# An antibody Fv against a Caldicellulosiruptor helix-turn-helix domain protein

The target, a helix-turn-helix domain protein from Caldicellulosiruptor: MNILEKLRRERNLSISKVSIKTGLNYNILWQVEKGYRKAYPRMMKALSEFYGVAVNEIFEDDGTPKVVNR

The starting Fv: VH: QVQLVQSGAELKKPGSSVKVSCKASGYTISSYFTNWVKQAPGQGLEWIGRIYGYYDTTHYNQDFKDKATLTVDKSTNTAYMELSSLRSEDTAVYYCARYKLTILKDWGQGTLVTVSS VL: DIQMTQSPSTLSASVGDRVTITCKASENIGKLLSWYQQKPGKAPKLLIYGASTLQTGVPSRFSGSGSGTDFTLTISSLQPDDFATYYCGQSYLPPETFGQGTKVEVK

Predicted structure:
């Protein structure tokens, strides 16, 4: 599990709801959260501001979501 | 060792302004959200807002939107909160606190601002 | 805004007592609740985050439970150092909000 999934689940949010609240594309959000794609800079900023979490606590420098242990 | 050291107590007259500093050591202040919290005498805690220096973005509690201005000076590793148009109800201890994730983990020692005529 | 309601406002207890403080959120906040301890003249100190996770260095006599809207802080055997005011706080949705506090004082 990565930090994006953890932050979303902690708030009882679907990926669809995050897409609506952030204005980010649903498919890209899904791909990034599942590890199929790296986040681009504007997406990293939007998610950092949405969750209120420092960008380096969510993403590696290359836009890969950080892995968390359960 | 993470530490937040705030500026000293202030005695101010109504209508003036005050700028409270919050100097970080042990981490880069712009790399995390810095939060500000008000505690009026004998009262509980009230969130003022937060600033993230990395993106230079702020989020204010609606109740403080016209009262508080949050800034970060990266060169001195210091966050600031300016309170304008001071009134007696602004008398309080003001805290800065760092988010780790969304947890207010590290707190400054507080700054007493007293507003009296 | 999410309202946080603590109960009781004041609690008289003796050393060794089991102390229970409750916190209720006006809407579902998941587990995004923290507990803080504050002594006179000092900043709040984080005790518990994520509703039940003990912050490093906090004695194991402190525990937290709950999810959704109802949360509890428990001190299993009150010590002299535990006489203080306790606050819950939510970080689910800005503005962040706190309970009004529970003062635990000597019986």
């Amino acid at each position: 599990m990565n930090i994006l999934e953890k932050l979303r689940r902690e708030r009882n949010l679907s990926i669809s709801k995050v897409s609506i609240k952030t204005g980010l594309n649903y498919n890209i959000l899904w791909q990034v959260e599942k590890g199929y794609r790296k986040a681009y800079p504007r997406m990293m900023k939007a998610l950092s501001e949405f969750y209120g979490v420092a960008v380096n606590e969510i993403f590696e420098d290359d836009g890969t979501p950080k892995v968390v242990n359960r | 060792q993470v530490q937040l050291v705030q500026s000293g107590a202030e005695l101010k007259k109504p209508g003036s302004s005050v700028k409270v500093s919050c100097k970080a050591s042990g981490y880069t202040i712009s790399s995390y959200f810095t939060n500000w919290v008000k505690q009026a005498p004998g009262q509980g805690l009230e969130w003022i807002g937060r600033i993230y220096g990395y993106y230079d973005t702020t989020h204010y509690n609606q109740d403080f939107k016209d009262k508080a201005t949050l800034t970060v000076d990266k060169s001195t590793n210091t966050a600031y909160m300016e309170l304008s148009s001071l009134r007696s109800e602004d008398t309080a201890v003001y805290y800065c606190a760092r988010y780790k994730l969304t947890i207010l983990k590290d707190w400054g020692q507080g700054t007493l601002v007293t507003v009296s005529s | 805004d999410i309202q946080m309601t603590q109960s009781p406002s004041t609690l008289s207890a003796s050393v060794g007592d089991r102390v229970t403080i409750t916190c209720k959120a006006s809407e579902n906040i998941g587990k995004l609740l923290s507990w803080y301890q504050q002594k006179p003249g000092k900043a709040p100190k984080l005790l518990i985050y994520g509703a039940s996770t003990l912050q490093t260095g906090v004695p194991s006599r402190f525990s937290g439970s709950g999810s959704g809207t109802d949360f509890t802080l428990t001190i299993s055997s009150l010590q002299p150092d535990d006489f203080a005011t306790y606050y819950c706080g939510q970080s689910y949705l800005p503005p962040e909000t706190f309970g009004q506090g529970t003062k635990v004082e000597v019986k």

The site has two patches. The heavy chain covers target Lys45, Glu49 and the stretch from Gly52 to Glu57, largely with aromatic rings, while the light chain meets target Glu10, Arg11 and Asn12. Numbering is sequential along each chain, and residues without a chain label are the target's.

The structures and binding effects, however plausible, are computed rather than measured. Each step modifies the baseline, the best design so far, and only improvements carry forward.

1. With tryptophan in place of heavy-chain Tyr52 and tyrosine in place of heavy-chain Lys100, the predicted result is a large loss in binding. The original tyrosine lies against Ala54 and hydrogen-bonds to the Val55 backbone, while the lysine grazes Glu57. The variant cannot be placed reliably on the target, so its contacts offer no explanation.

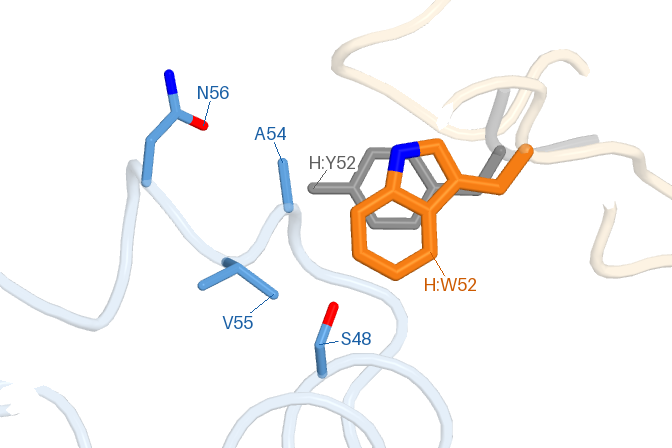
Tryptophan in place of heavy-chain Tyr52 near Ala54 and Val55, with the old side chain gray, the new one orange and target residues blue. The close-ups each come from a single predicted structure, whose polar contacts are dashed; the discussion ignores those that don't recur across predictions.

2. With threonine in place of heavy-chain Phe33 and isoleucine in place of light-chain Leu32, modelled binding is severely impaired. Isoleucine keeps the contacts with Glu10 and Arg11, but threonine loses the ring's packing across Gly52, Val53 and Ala54. Hydrogen bonds to Glu49 and Arg11 also go, though one forms to Glu10. The missing ring is the likelier cause, but it is not tested alone.

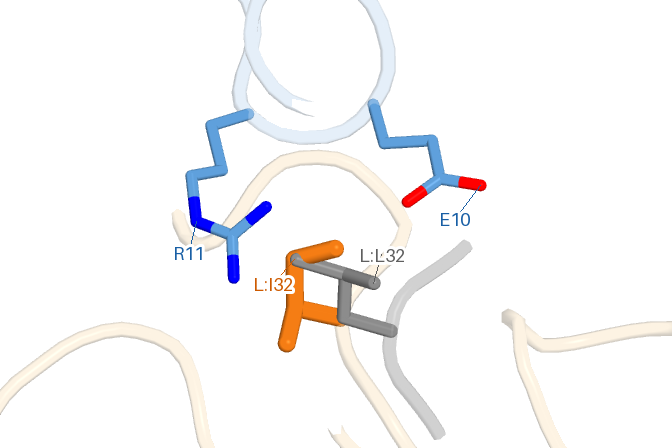
Isoleucine in place of light-chain Leu32, with Glu10 and Arg11.

3. When proline goes in place of heavy-chain Ser31 and threonine in place of heavy-chain Tyr52, predicted binding declines sharply. Proline, like serine, only skims the surface. Threonine appears too short to reach Ala54 or the Val55 backbone, and both contacts disappear.

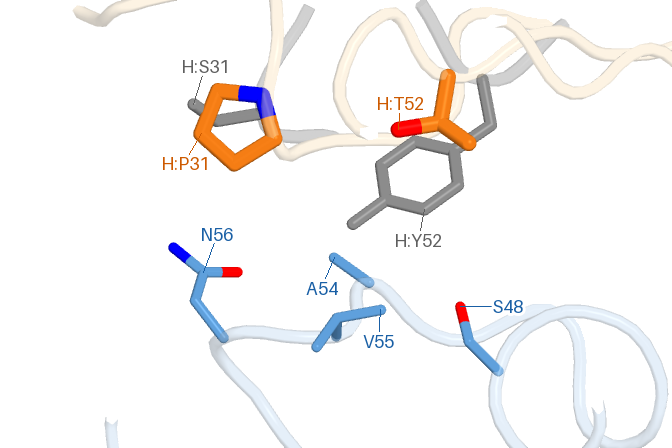
Proline and threonine in place of heavy-chain Ser31 and Tyr52, with target Ala54, Val55 and Asn56.

4. With arginine in place of heavy-chain Lys100, the target is predicted to be engaged less well than by the baseline. Arginine turns a glancing contact with Glu57 into a salt bridge, so the contacts do not explain the loss.

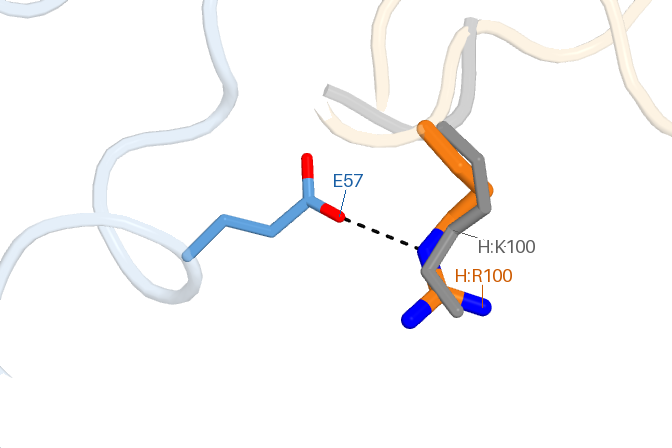
Arginine in place of heavy-chain Lys100, with Glu57.

5. For valine in place of light-chain Ile29 and threonine in place of light-chain Tyr92, the computed result is rough parity. Valine stays peripheral, and threonine rests on Arg11 without the tyrosine's hydrogen bond to its backbone. New contacts may compensate: light-chain Asn28 packs against Asn12, and light-chain Lys31 bonds to Glu10, backbone to backbone.

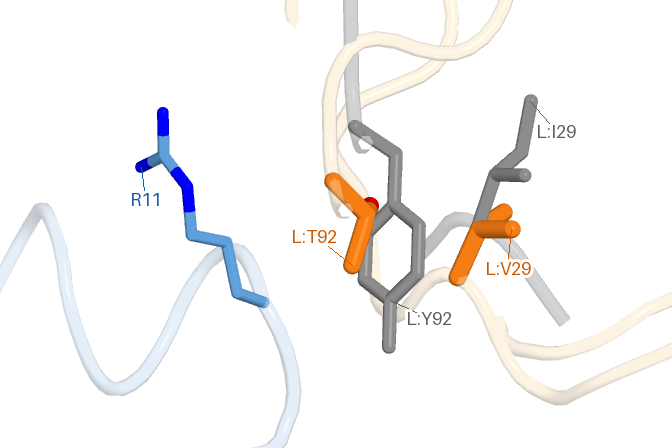
Valine and threonine in place of light-chain Ile29 and Tyr92, with target Arg11.

6. With serine in place of heavy-chain Tyr52 and lysine in place of light-chain Gly30, predicted binding is badly impaired. Lysine gains packing against Asn12, but serine makes no lasting contact. Three different replacements of this tyrosine now accompany large losses, suggesting that its reach and hydroxyl matter, although each comes with a second change.

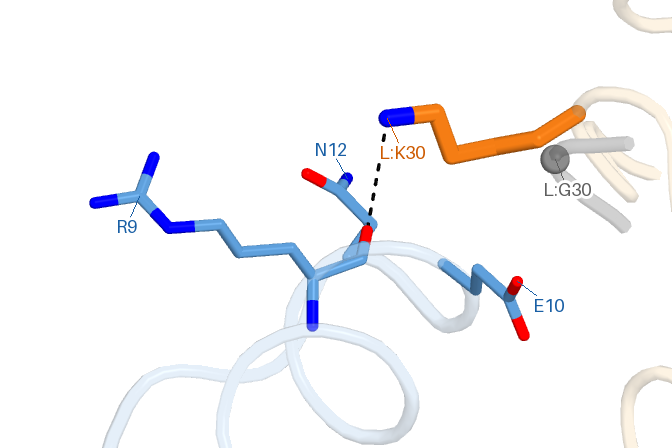
Lysine in place of light-chain Gly30, with Arg9, Glu10 and Asn12.

7. When valine goes in place of heavy-chain Tyr55 and leucine in place of light-chain Tyr92, modelled binding falls steeply. Each patch loses a ring, one from Lys45 and Val55, the other from Arg11. No dependable binding geometry emerges, and the blame cannot be divided.

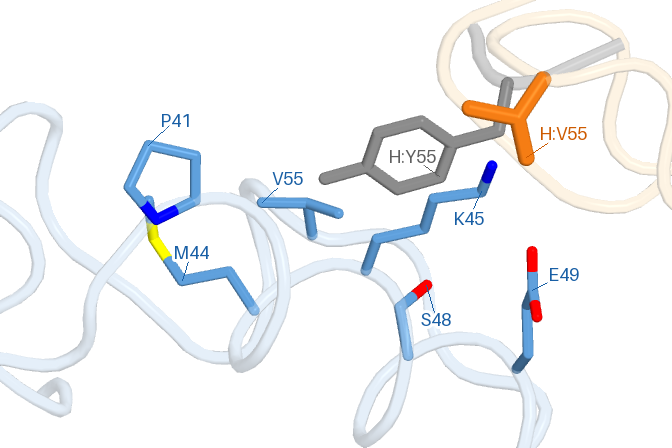
Valine in place of heavy-chain Tyr55, with target Lys45, Glu49 and Val55.

8. With arginine in place of heavy-chain Lys100 and serine in place of heavy-chain Thr102, the target is predicted to be engaged better, and both changes enter the baseline. Arginine again pairs with Glu57, and serine hydrogen-bonds to Arg11, which threonine only brushes. Heavy-chain Tyr32 gains Ala54, while light-chain Tyr92 loses its hydrogen bond. Since arginine alone is unfavorable, serine seems responsible, perhaps because its hydroxyl orients more freely without a neighboring methyl.

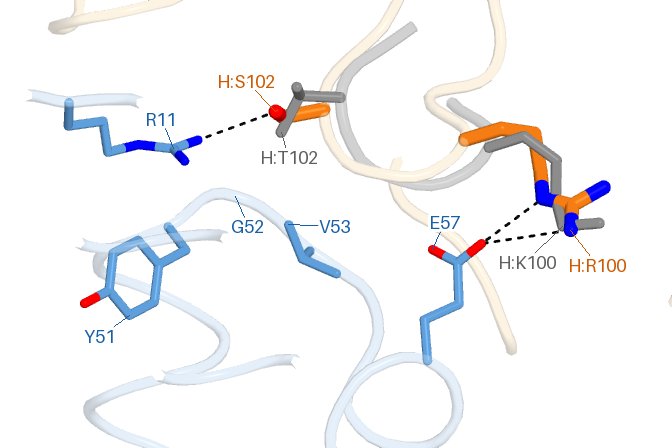
Arginine and serine in place of heavy-chain Lys100 and Thr102, with target Arg11 and Glu57.

9. For threonine in place of both heavy-chain Ser102 and heavy-chain Ile103, the predicted result is a loss. The serine's hydrogen bond to Arg11 goes, as does one from heavy-chain Arg50 to the Glu49 backbone. Heavy-chain position 103 makes no stable contact either way, which fits a preference for the serine without excluding an indirect effect.

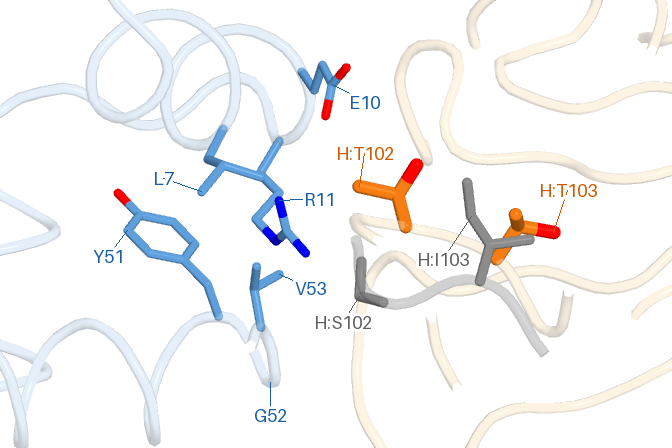
Threonines in place of heavy-chain Ser102 and Ile103, with target Leu7, Glu10 and Arg11.

10. With lysine in place of heavy-chain Tyr99 and threonine in place of light-chain Lys31, computed binding is improved, and both are kept. The contacts do not account for this: packing on Gly52 loosens, the backbone bond to Glu10 lapses, and heavy-chain Tyr32 leaves Ala54. The new lysine does lie near Glu57, so charge attraction may contribute.

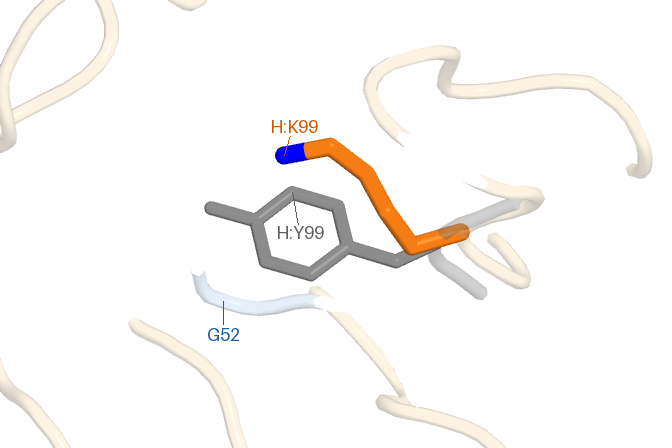
Lysine in place of heavy-chain Tyr99, with Gly52.

11. When lysine returns in place of heavy-chain Arg100, predicted binding holds about steady. The Glu57 salt bridge disappears, along with packing between heavy-chain Phe33 and Glu49. Arginine stays, but its bridge seems worth little, perhaps because pairing the charges barely repays stripping away their water.

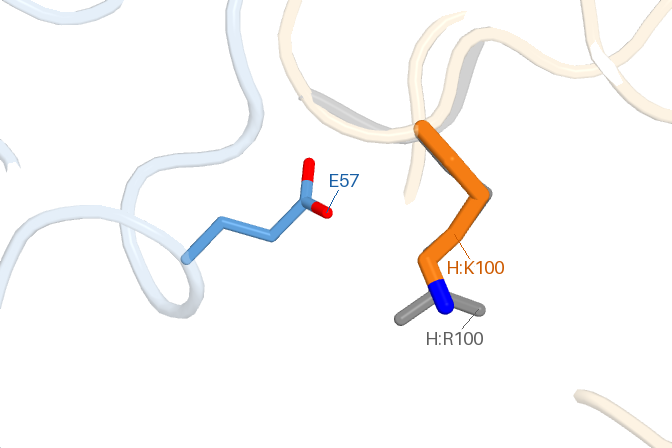
Lysine in place of heavy-chain Arg100, with Glu57.

12. With phenylalanine in place of heavy-chain Tyr54, the target is expected to be engaged about as well as by the baseline. Either ring rests against Val55, a nonpolar contact with no apparent need for the hydroxyl.

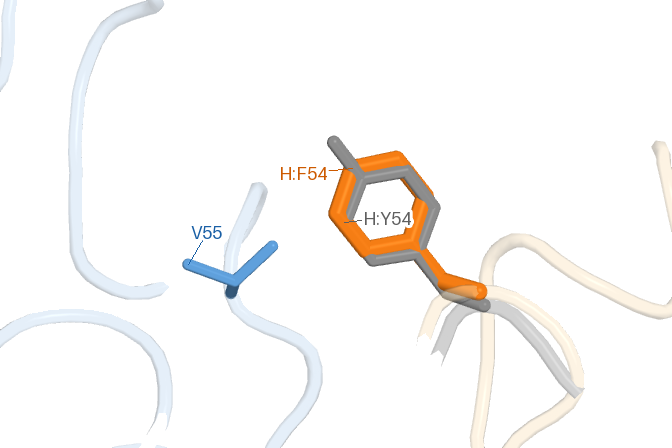
Phenylalanine in place of heavy-chain Tyr54, with Val55.

13. For threonine in place of heavy-chain Tyr32 and isoleucine in place of light-chain Leu32, the modelled result is a loss. Threonine gives up the ring's packing on Glu57 and scarcely reaches Ala54. Isoleucine keeps Glu10 and Arg11, so the lost ring is the visible difference, though isoleucine, also present in step 2, cannot be cleared.

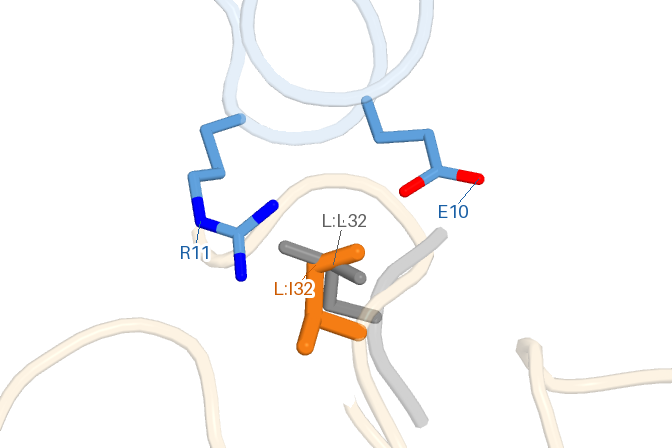
Isoleucine in place of light-chain Leu32, with Glu10 and Arg11.

14. With tyrosine back in place of heavy-chain Lys99, predicted binding is impaired. Tyrosine grazes Gly52 but not Glu57, and heavy-chain Phe33 loses Glu49. New hydrogen bonds from heavy-chain Ser102 to the Tyr51 and Gly52 backbones do not rescue it. This reversal isolates the lysine as a contributor in step 10, plausibly through its charge.

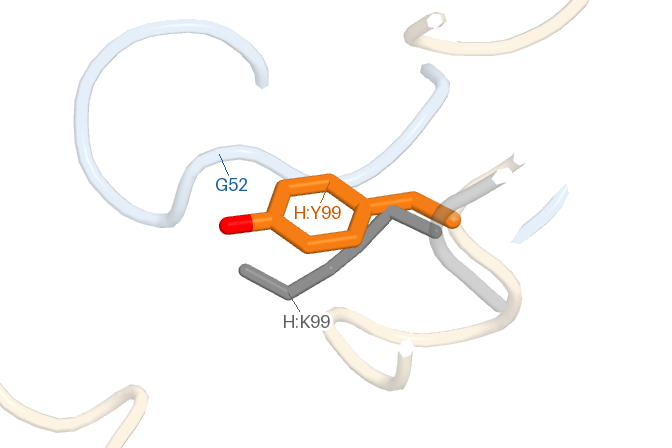
Tyrosine in place of heavy-chain Lys99, with Gly52.

15. When phenylalanine goes in place of heavy-chain Tyr32 and leucine in place of heavy-chain Tyr55, computed binding declines. Phenylalanine still covers Glu57, whereas leucine keeps Lys45 but loses Val55. Neighboring contacts shift too: heavy-chain Tyr52 gains packing on Val55, heavy-chain Tyr54 loses it, and heavy-chain Phe33 leaves Glu49.

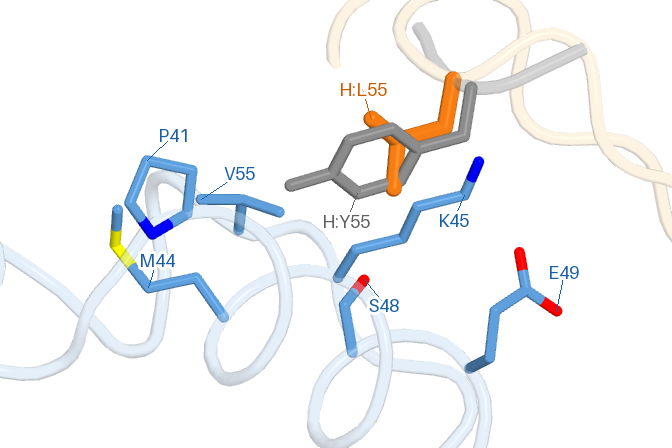
Leucine in place of heavy-chain Tyr55, with Lys45, Glu49 and Val55.

16. With asparagine in place of heavy-chain Arg100 and tryptophan in place of light-chain Tyr92, predicted engagement roughly matches the baseline. The Glu57 salt bridge goes, while tryptophan stays against Arg11 and adds a hydrogen bond to its backbone. The effects could cancel, but step 11 suggests both may simply be small.

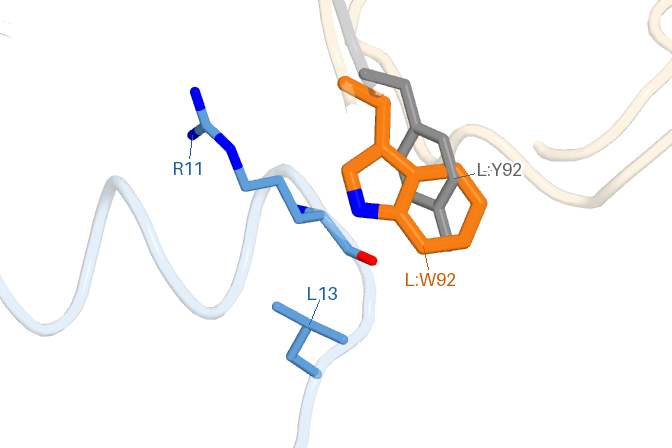
Tryptophan in place of light-chain Tyr92, with Arg11 and Leu13.

17. For phenylalanine alone in place of heavy-chain Tyr32, the predicted result is near parity. Both rings lie against Glu57, so the hydroxyl looks dispensable. That points to the leucine as the source of the loss in step 15.

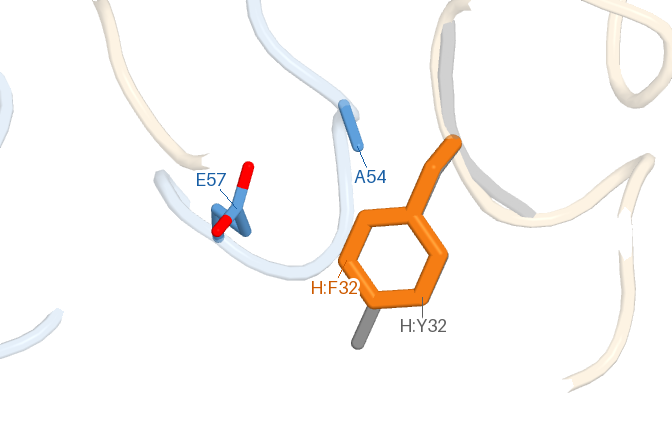
Phenylalanine in place of heavy-chain Tyr32, with Ala54 and Glu57.

18. With valine in place of light-chain Leu32, modelled binding is improved, and the change is kept. Valine retains Glu10 and Arg11, and the gains appear elsewhere: heavy-chain Ser102 hydrogen-bonds to Glu10, the light-chain Ser91 backbone bonds to Arg11, and heavy-chain Tyr32 regains Ala54. A smaller side chain may let the target settle closer, which isoleucine, as large as leucine, would not.

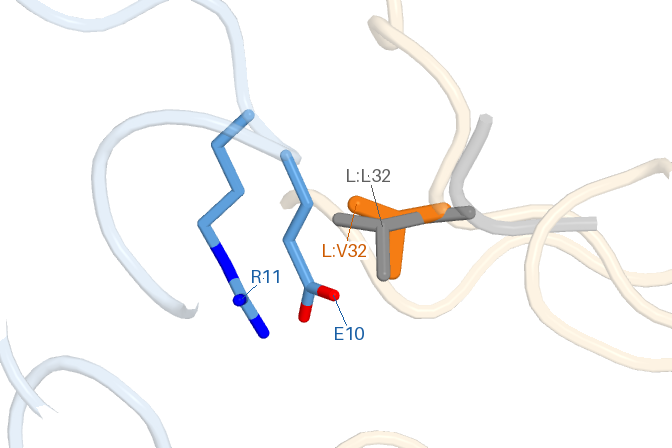
Valine in place of light-chain Leu32, with Glu10 and Arg11.

The best design carries heavy-chain Lys99, Arg100 and Ser102 with light-chain Thr31 and Val32. Its interface is modelled with confidence, and it is predicted to bind far better than the start.

Its sequence: VH: QVQLVQSGAELKKPGSSVKVSCKASGYTISSYFTNWVKQAPGQGLEWIGRIYGYYDTTHYNQDFKDKATLTVDKSTNTAYMELSSLRSEDTAVYYCARKRLSILKDWGQGTLVTVSS VL: DIQMTQSPSTLSASVGDRVTITCKASENIGTVLSWYQQKPGKAPKLLIYGASTLQTGVPSRFSGSGSGTDFTLTISSLQPDDFATYYCGQSYLPPETFGQGTKVEVK

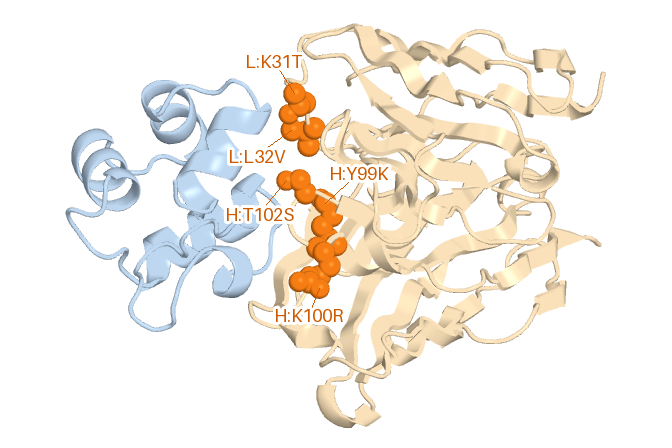
The whole final complex, target pale blue and binder pale orange, with side chains that differ from the start as orange spheres.

The predictions favor an aromatic surface over the target's Lys45 to Glu57 patch: heavy-chain Phe33 across the Gly52 to Ala54 loop, heavy-chain Tyr52 reaching the Val55 backbone, and heavy-chain Tyr55 spanning Lys45 and Val55. Either tyrosine or phenylalanine serves at heavy-chain positions 32 and 54. Lysine is preferred to tyrosine at heavy-chain position 99, whereas a salt bridge from heavy-chain position 100 brings no evident benefit.

At Glu10 and Arg11, they favor small side chains that leave room for hydrogen bonds: serine at heavy-chain position 102 and valine at light-chain position 32. They argue against replacing heavy-chain Tyr52 or trading the heavy-chain rings at positions 32, 33 and 55 for smaller, nonaromatic residues, although that evidence comes from paired changes.